# Shaping a minibinder against a glyoxalase-like protein

The target is a glyoxalase-like domain-containing protein from Actinomycetes. Its site consists mainly of strands and loops that mix aromatic and charged side chains.

Target sequence: MSGTTRFKDLVIDAVDAGAAATFWSRVLGLTAEERPNGFVLIGEQPTDTVWINAVPEPHTVKNRVHLDVHVGSIRELTALGARVSDDRHRWTIMTDPDGQEFCAFVRDHDELPQLRMYELVVDCADPAAQARWWGDRFGVTAETDAGGWWWLDGDAVPWPLVFNPVPEPKTIKNRVHWDVIGDVDALVAAGATVLRPEGDDLRWSVLADPEGNEFCVFTDG

Starting minibinder, 63 residues: QPGEAFRDKEGRQIVKELLDLIEEYGAKTEEELEKVYEIAKDKYEKIGITKEQVVEVIRSKLQ

Here is the predicted structure of the unmutated complex.
């Protein structure tokens, strides 16, 4: 199966973009470079890229998209300003300095990869439909087992995308999203909605997936 | 919720390995499944998954 949409990079909105860039570059093993509206975090592959965009809105609602990260110890994260929210699982639920949720998975030193991105988790009303929709776009078969979780794990994504069932609806713009290279008309025909078209002052289109999750679409340049 | 402990890549791999062992050994009865759980015990316990969690998720998979 071959998709027509390609994963480009990840985007994190933050109130203090400098603090977020410092935190996430160290946590993920990336190099931060300043840009006009924030920072770009750079790794060895183009798909390692994470954008940090400065936004005025504080974090007020649990993120529907969060990062899972490899880490050598929880203490490393708290030393950087993260806080433990819940440690009753075999992973640790934490907040970053901007108050945004993420999950930490502790690894032995010799198992700690250079890029510490493990998985990206998307809260969904219908994980099966969301995983199939994105899977069709990327050309990755959606998988599941008995837990109601669906996921995409294949060469066309840089790390697994995990679709997690939640009862609560989306109420605000996501603070974490991804960018893709693709065709806006094809995405709309597949069920996406245009939120803001490309124009003279915006070199990408902002679309929503079938559950209203925002993503940015770039034409290949 | 059954399977929550298995949502990440390591957890998903454990489920896959358990199902592969079940197929390899032709395990069908609860007694036969218990032997599979014992064979895999070191693997799932290493990442913090309990036998109770394994039993629950496998029963849900096999129905």
């Amino acid at each position: 199966m071959s998709g027509t949409t390609r994963f480009k990079d990840l985007v994190i909105d933050a109130v203090d973009a400098g603090a977020a860039a410092t935190f996430w570059s160290r946590v993920l093993g990336l190099t931060a470079e300043e840009r006009p509206n924030g920072f770009v975090l750079i790794g060895e592959q183009p798909t390692d890229t994470v954008w940090i965009n400065a936004v005025p809105e504080p974090h007020t609602v649990k993120n529907r998209v969060h990062l899972d990260v490899h880490v050598g110890s929880i203490r490393e994260l708290t030393a950087l300003g993260a806080r433990v929210s819940d440690d009753r699982h075999r992973w640790t639920i934490m907040t970053d300095p901007d108050g945004q949720e993420f999950c930490a998975f502790v690894r032995d030193h010799d198992e700690l990869p250079q890029l510490r991105m493990y998985e990206l988790v998307v809260d969904c009303a219908d994980p099966a439909a969301q995983a199939r929709w994105w899977g069709d776009r990327f050309g990755v078969t959606a998988e599941t087992d008995a837990g109601g979780w669906w996921w995409l794990d294949g060469d066309a994504v840089p790390w697994p995308l995990v679709f997690n069932p939640v009862p609560e609806p989306k109420t605000i713009k996501n603070r974490v999203h991804w960018d893709v290279i693709g065709d806006v008309d094809a995405l709309v025909a597949a069920g996406a909605t245009v939120l803001r078209p490309e124009g003279d002052d915006l070199r990408w289109s902002v679309l929503a997936d079938p559950e209203g999750n925002e993503f940015c679409v770039f034409t290949d340049g | 919720q059954p399977g929550e402990a298995f949502r990440d890549k390591e957890g998903r791999q454990i489920v896959k390995e358990l199902l592969d062992l079940i197929e390899e050994y032709g395990a069908k009865t609860e007694e036969e499944l218990e032997k599979v759980y014992e064979i895999a015990k070191d693997k799932y316990e290493k990442i913090g998954i309990t036998k109770e969690q394994v039993v629950e998720v496998i029963r849900s998979k096999l129905q």

The binder's opening loop lies against target Arg90, Trp91, Tyr118 and Trp149. Its first helix meets target Arg107, Glu119 and Trp151, its second reaches Arg90, and its third rests on Asp145 and Ala146.

All structures and effects on binding here are computed, not measured, and reflect how a predictive model rates the interface. Each candidate is made from, and compared with, the best design so far, called the parent sequence.

## The opening loop

Changing glycine 3 to phenylalanine is computed to be favorable. Glycine only grazes target Gly147 and Trp149, whereas the ring rests on Gly147, whose lack of a side chain plausibly leaves room for it. Binder Phe6 replaces Glu4 against Trp149, and binder Arg7 leaves target Asp68 and Trp91 for Val162 and Asn164. This candidate becomes the parent sequence.

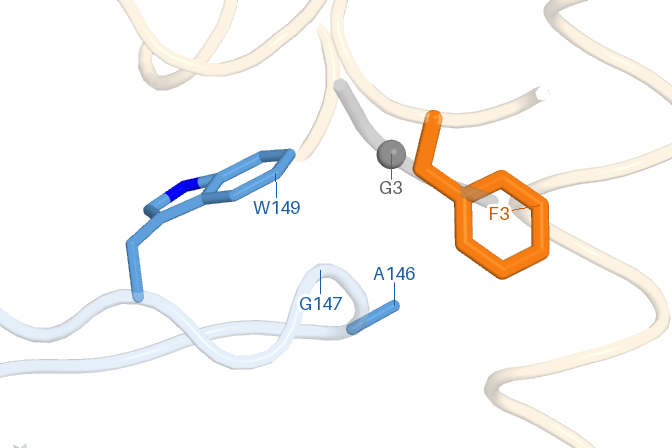
Glycine 3 to phenylalanine, with the old residue gray, the new orange, and target Ala146, Gly147 and Trp149 blue. Throughout, dashed lines are the polar contacts of just the one model drawn; the description keeps to bonds found in a majority of the models.

With glutamate 4 to leucine and arginine 7 to alanine, predicted binding is weaker, and neither is kept. Leucine preserves the contact with target Trp91. Alanine still touches target Trp149 but loses Val162 and the hydrogen bond to Asn164, suggesting that position 7 needs reach.

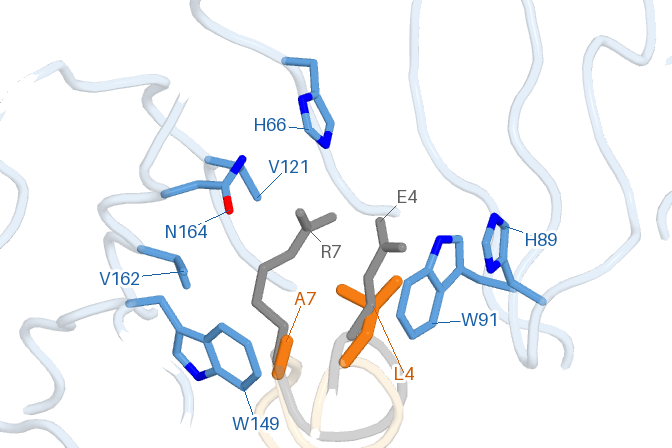
Arginine 7 to alanine and glutamate 4 to leucine, with target Trp91, Trp149, Val162 and Asn164.

## The second helix and target Arg90

Pairing isoleucine 47 to aspartate with valine 57 to tryptophan leaves predicted binding about unchanged, so the parent sequence stands. Aspartate keeps the backbone hydrogen bond to target Arg90 but gives up the packing against it. The tryptophan, in the third helix, only brushes target Asp145.

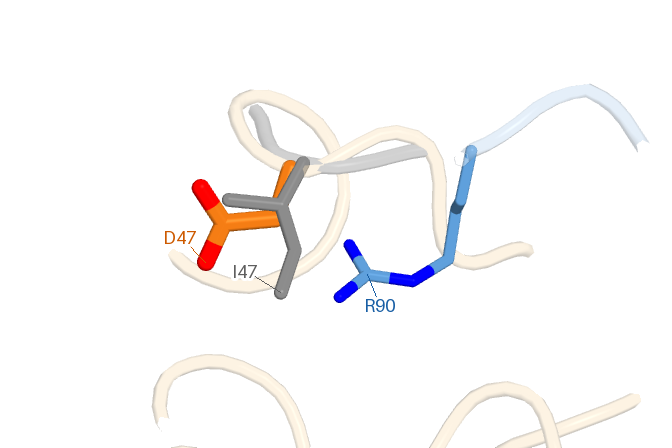
Isoleucine 47 to aspartate, with target Arg90.

Isoleucine 47 to histidine scores below the parent sequence and is dropped. Both the packing and the backbone hydrogen bond with target Arg90 disappear. A branched hydrocarbon may fit along arginine's aliphatic stem better than a flat, polar ring.

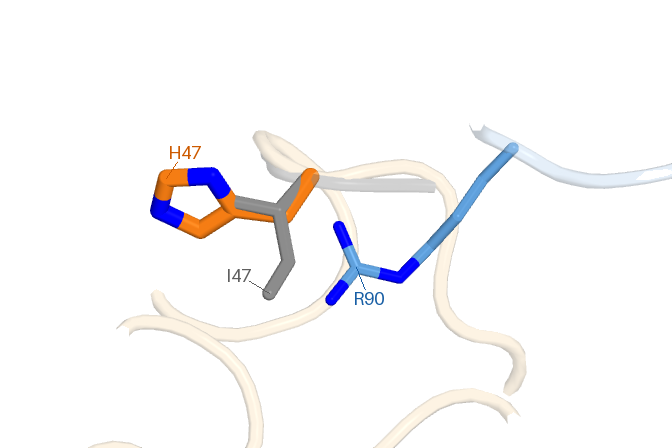
Isoleucine 47 to histidine, with target Arg90.

## The opening loop and its neighboring helices

A candidate carrying glutamate 4 to isoleucine and valine 15 to leucine is predicted to bind better, and both substitutions carry forward. Glutamate lies against target Trp91, while isoleucine spans Trp91 and Trp149, a plausible hydrophobic fit. Position 15, in the first helix, stays peripheral. Binder Phe3 also gains target Ala146, and binder Arg7 trades Val162 and Asn164 for its earlier salt bridge to Asp68, so the source of the gain is uncertain.

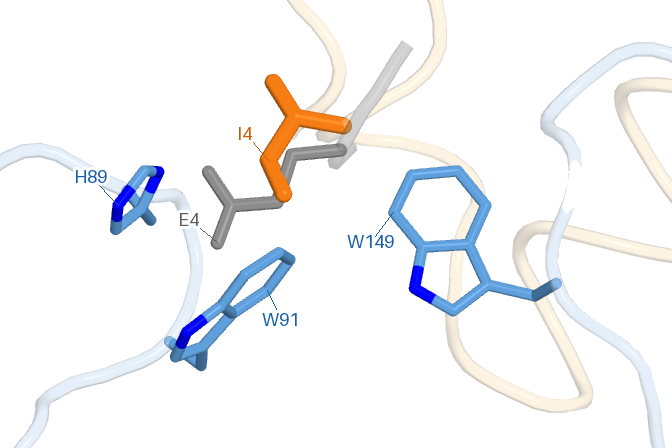
Glutamate 4 to isoleucine, with target His89, Trp91 and Trp149.

Together, glutamine 1 to tyrosine, leucine 19 to methionine and isoleucine 47 to glutamine are computed to be unfavorable and are discarded. Tyrosine retains the hydrogen bond to the backbone of target Gly147 and the contact with Trp149, while position 19 loses a marginal contact with Ala146. Binder Gln47 lacks isoleucine's packing against target Arg90, which may be the cost.

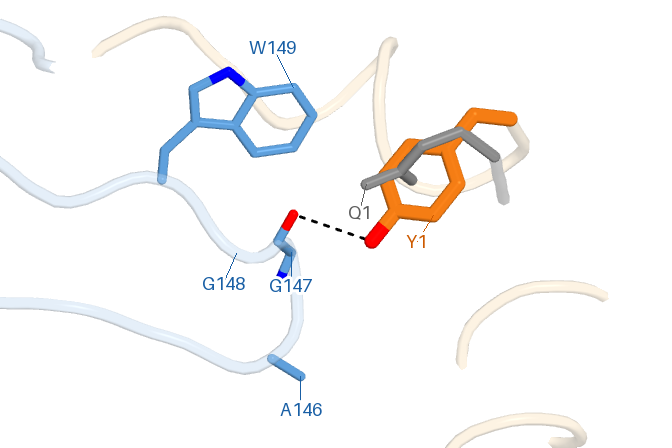
Glutamine 1 to tyrosine, with target Gly147 and Trp149.

Changing aspartate 8 to isoleucine makes predicted binding far weaker, so aspartate stays. This loop residue forms a salt bridge with target Arg90, hydrogen-bonds to Tyr118, and nestles against Phe105 and Tyr118. Isoleucine can supply neither polar interaction, which probably explains why the binder can no longer be placed reliably.

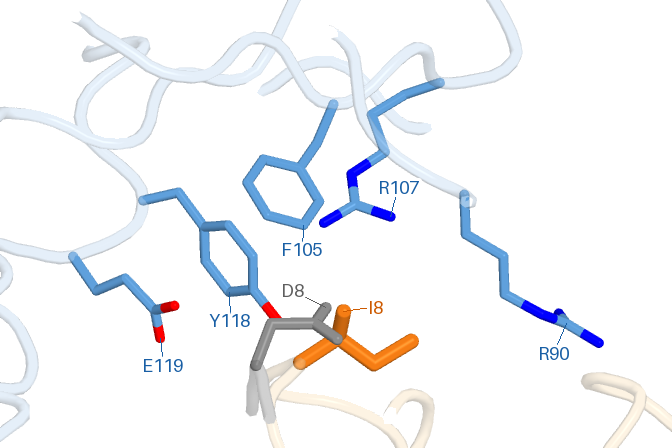
Aspartate 8 to isoleucine, with target Arg90, Phe105 and Tyr118.

With arginine 7 to lysine, glutamate 10 to aspartate and valine 57 to alanine, predicted binding is improved, and all three enter the parent sequence. Lysine stays on target Trp149 and exchanges Asp68 and Trp91 for packing and a hydrogen bond at Asn164. Aspartate keeps the salt bridge to target Arg107 and the backbone hydrogen bond to Tyr118, perhaps with less flexibility to lose on binding. Position 57 has no lasting contact either way. No substitution can be credited alone.

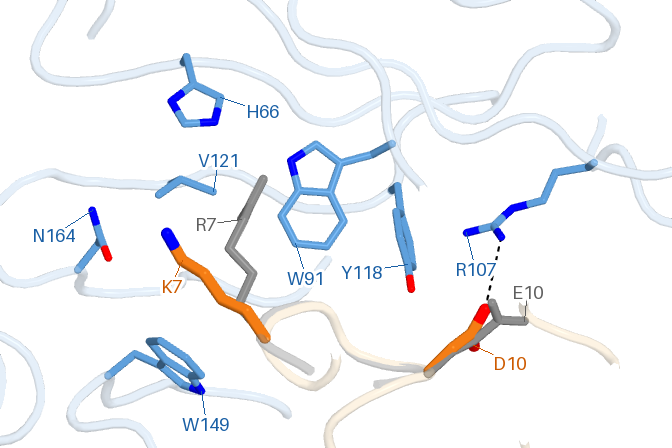
Arginine 7 to lysine and glutamate 10 to aspartate, with target Arg107, Tyr118, Trp149 and Asn164.

Isoleucine 4 to tyrosine with aspartate 8 to leucine scores far below the parent sequence and is set aside. No dependable binding arrangement emerges. Tyrosine might crowd target Trp91 and Trp149, but the earlier isoleucine at position 8 suggests that losing the carboxylate facing target Arg90 is enough.

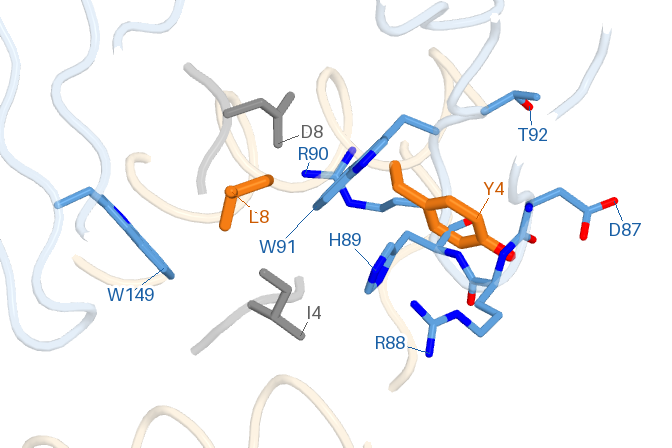
Aspartate 8 to leucine and isoleucine 4 to tyrosine, laid onto the parent's pose, with target His89, Arg90, Trp91 and Trp149.

For aspartate 8 to arginine plus aspartate 10 to phenylalanine, predicted binding is greatly reduced, and both aspartates remain. The binder's placement is uncertain. The substitutions remove the acidic partners of target Arg90 and Arg107 and add a positive charge that those arginines probably repel.

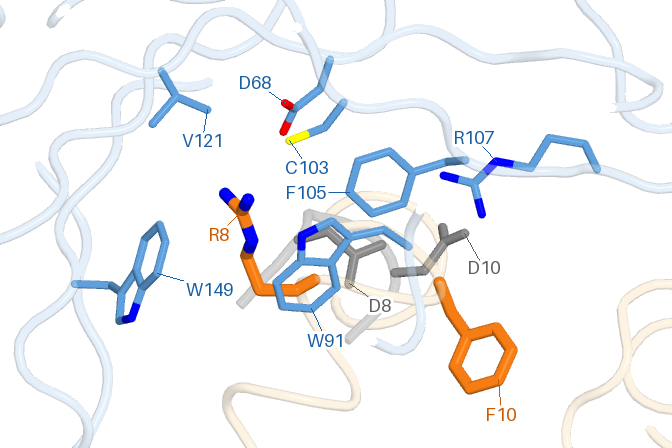
Aspartate 8 to arginine and aspartate 10 to phenylalanine, with target Trp91, Phe105 and Arg107.

Returning phenylalanine 3 to glycine and lysine 7 to arginine is computed to be unfavorable, and neither reversion is kept. Arginine preserves lysine's contacts and adds target Val162, whereas glycine gives up the ring's packing across Ala146, Gly147 and Trp149. Since phenylalanine was favorable by itself, its removal is the likelier cause.

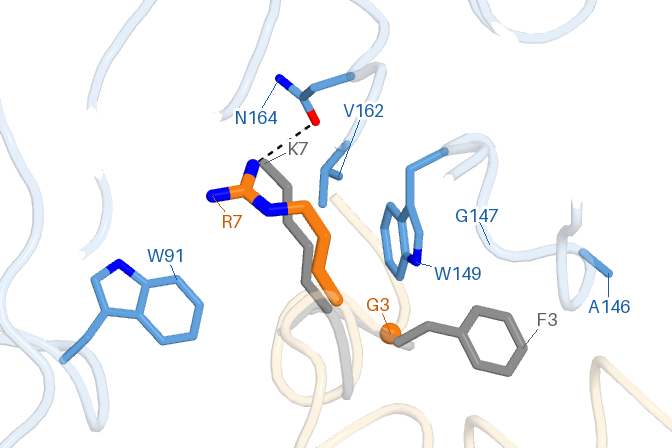
Lysine 7 to arginine and phenylalanine 3 to glycine, with target Ala146, Gly147, Trp149 and Asn164.

The candidate combining phenylalanine 3 to leucine, phenylalanine 6 to leucine and isoleucine 49 to tyrosine is predicted to bind far worse and is dropped. It removes aromatic rings near target Trp149 and enlarges a loop residue that lies against target Arg90. Either could spoil the fit, but without a trustworthy modelled complex the cause is unresolved.

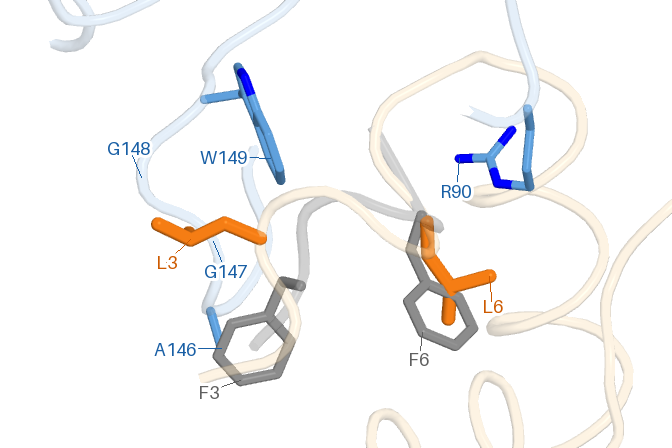
Phenylalanines 3 and 6 to leucine, with target Arg90, Gly147 and Trp149.

## Around target Glu119 and Arg90

Alanine 5 to glutamine with arginine 12 to phenylalanine is computed to be strongly unfavorable, leaving the parent sequence in place. Glutamine keeps the backbone hydrogen bond to target Arg90 and adds a hydrogen bond to His89. Phenylalanine, in the first helix, touches target Trp149, Trp151 and Val162 but forfeits arginine's salt bridge to Glu119. Broader hydrophobic contact apparently does not repay the lost charge pair.

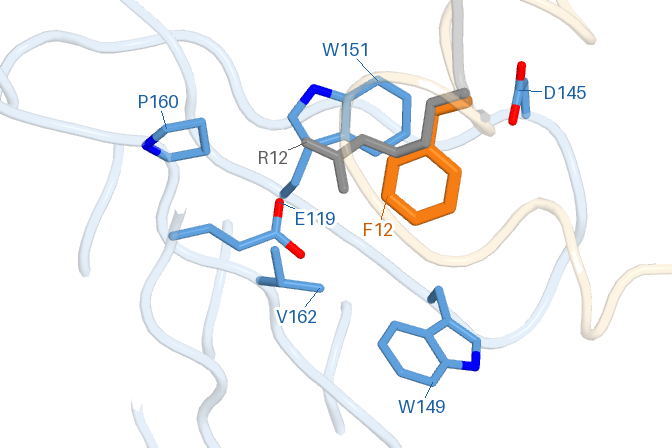
Arginine 12 to phenylalanine, with target Glu119, Trp149, Trp151 and Val162.

With isoleucine 47 to methionine, predicted binding is reduced, so isoleucine stays. The backbone hydrogen bond to target Arg90 survives but the packing does not, and a new salt bridge from binder Lys61 to target Asp145 evidently fails to compensate. Hydrophobicity alone seems insufficient here.

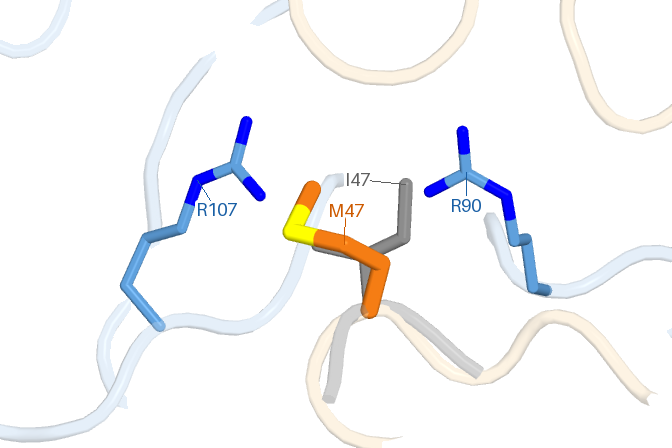
Isoleucine 47 to methionine, with target Arg90 and Arg107.

## Around target Trp149 and Trp151

Phenylalanine 3 to tyrosine with aspartate 10 to asparagine scores about level with the parent sequence, which is retained. Tyrosine covers the same target residues as phenylalanine. Asparagine loses the salt bridge to target Arg107 but holds the backbone hydrogen bond to Tyr118, suggesting that this charge is dispensable.

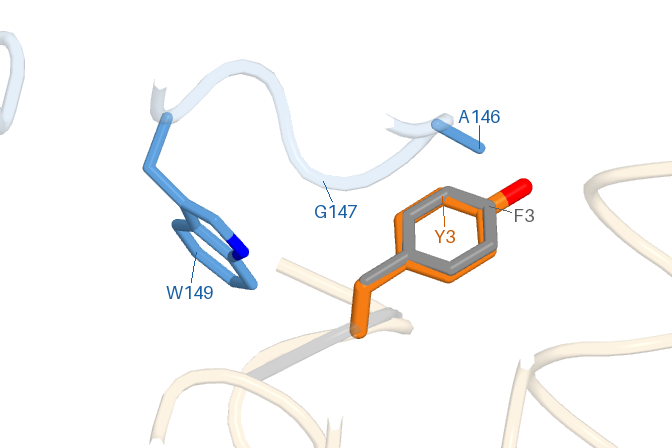
Phenylalanine 3 to tyrosine, with target Ala146, Gly147 and Trp149.

Changing isoleucine 4 to glutamate and lysine 61 to alanine leaves predicted binding essentially unchanged, and neither is adopted. Contacts loosen at target Trp91, Trp149 and Ala146, and binder Lys7 moves from target Asn164 to Trp91. The contacts do not explain the tie, which cautions against crediting isoleucine alone for the earlier gain.

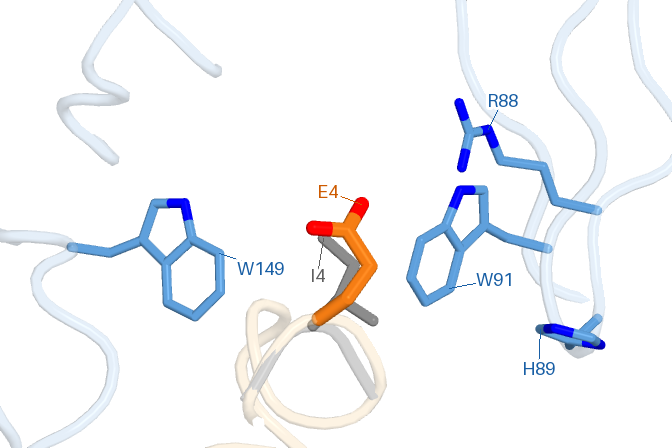
Isoleucine 4 to glutamate, with target His89, Trp91 and Trp149.

After arginine 12 to aspartate and isoleucine 49 to methionine, predicted binding is much weaker, and the pair is discarded. The binder finds no convincing position. Aspartate probably turns attraction to target Glu119 into repulsion, although altered packing against target Arg90 by methionine may contribute.

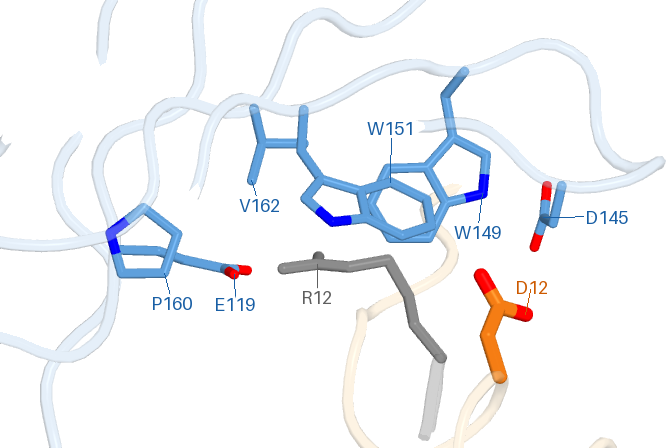
Arginine 12 to aspartate, with target Glu119, Asp145 and Trp151.

A candidate with phenylalanine 3 to aspartate, phenylalanine 6 to isoleucine and lysine 7 to histidine is predicted to bind far worse and is not kept. Aspartate loses the ring's hold on the target, position 6 remains marginal, and histidine hydrogen-bonds to target Asp145 instead of Asn164. Binder Gln1 also releases target Gly147 and Trp149, as though the loop's tip has lifted, and binder Lys46 loses its salt bridge to target Glu111.

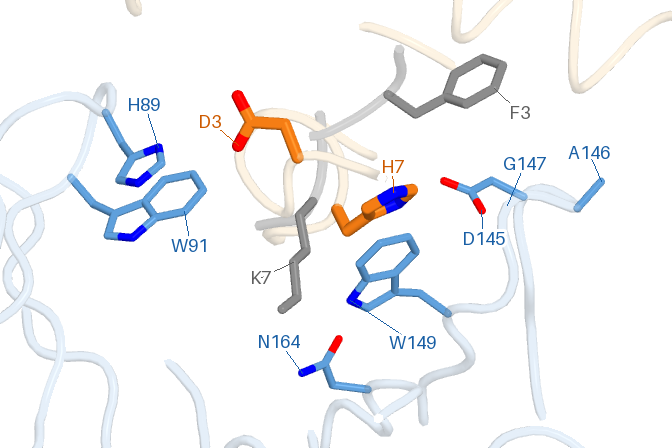
Lysine 7 to histidine and phenylalanine 3 to aspartate, with target Asp145, Gly147, Trp149 and Asn164.

## The whole interface

The best design carries glycine 3 to phenylalanine, glutamate 4 to isoleucine, arginine 7 to lysine, glutamate 10 to aspartate, valine 15 to leucine and valine 57 to alanine. It is predicted to bind far better than the starting design, with a confidently modelled interface.

Final sequence: QPFIAFKDKDGRQILKELLDLIEEYGAKTEEELEKVYEIAKDKYEKIGITKEQVVEAIRSKLQ

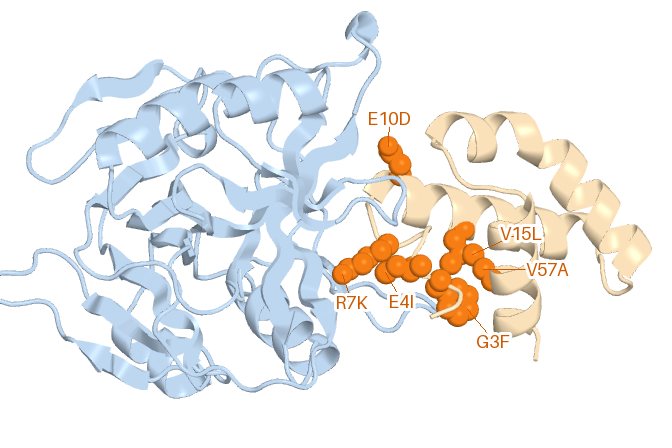
The final complex, with the target pale blue, the binder pale orange, and side chains that differ from the start as orange spheres.

The predictions favor a binder anchored by Asp8, facing target Arg90 and Tyr118, and probably by Arg12, facing target Glu119 and Trp151, though Arg12 is never changed alone. They also favor an aromatic ring at position 3, across target Ala146, Gly147 and Trp149, and a long basic side chain at position 7. Against target Arg90, isoleucine at position 47 is preferred to histidine or methionine, although a candidate with aspartate ties. Binder Ile49 is prudent to retain, while positions 4, 10 and 61 appear more tolerant.

The changes to avoid, by these predictions, are removing or reversing the charge at position 8 or 12 and stripping the aromatic rings from the opening loop.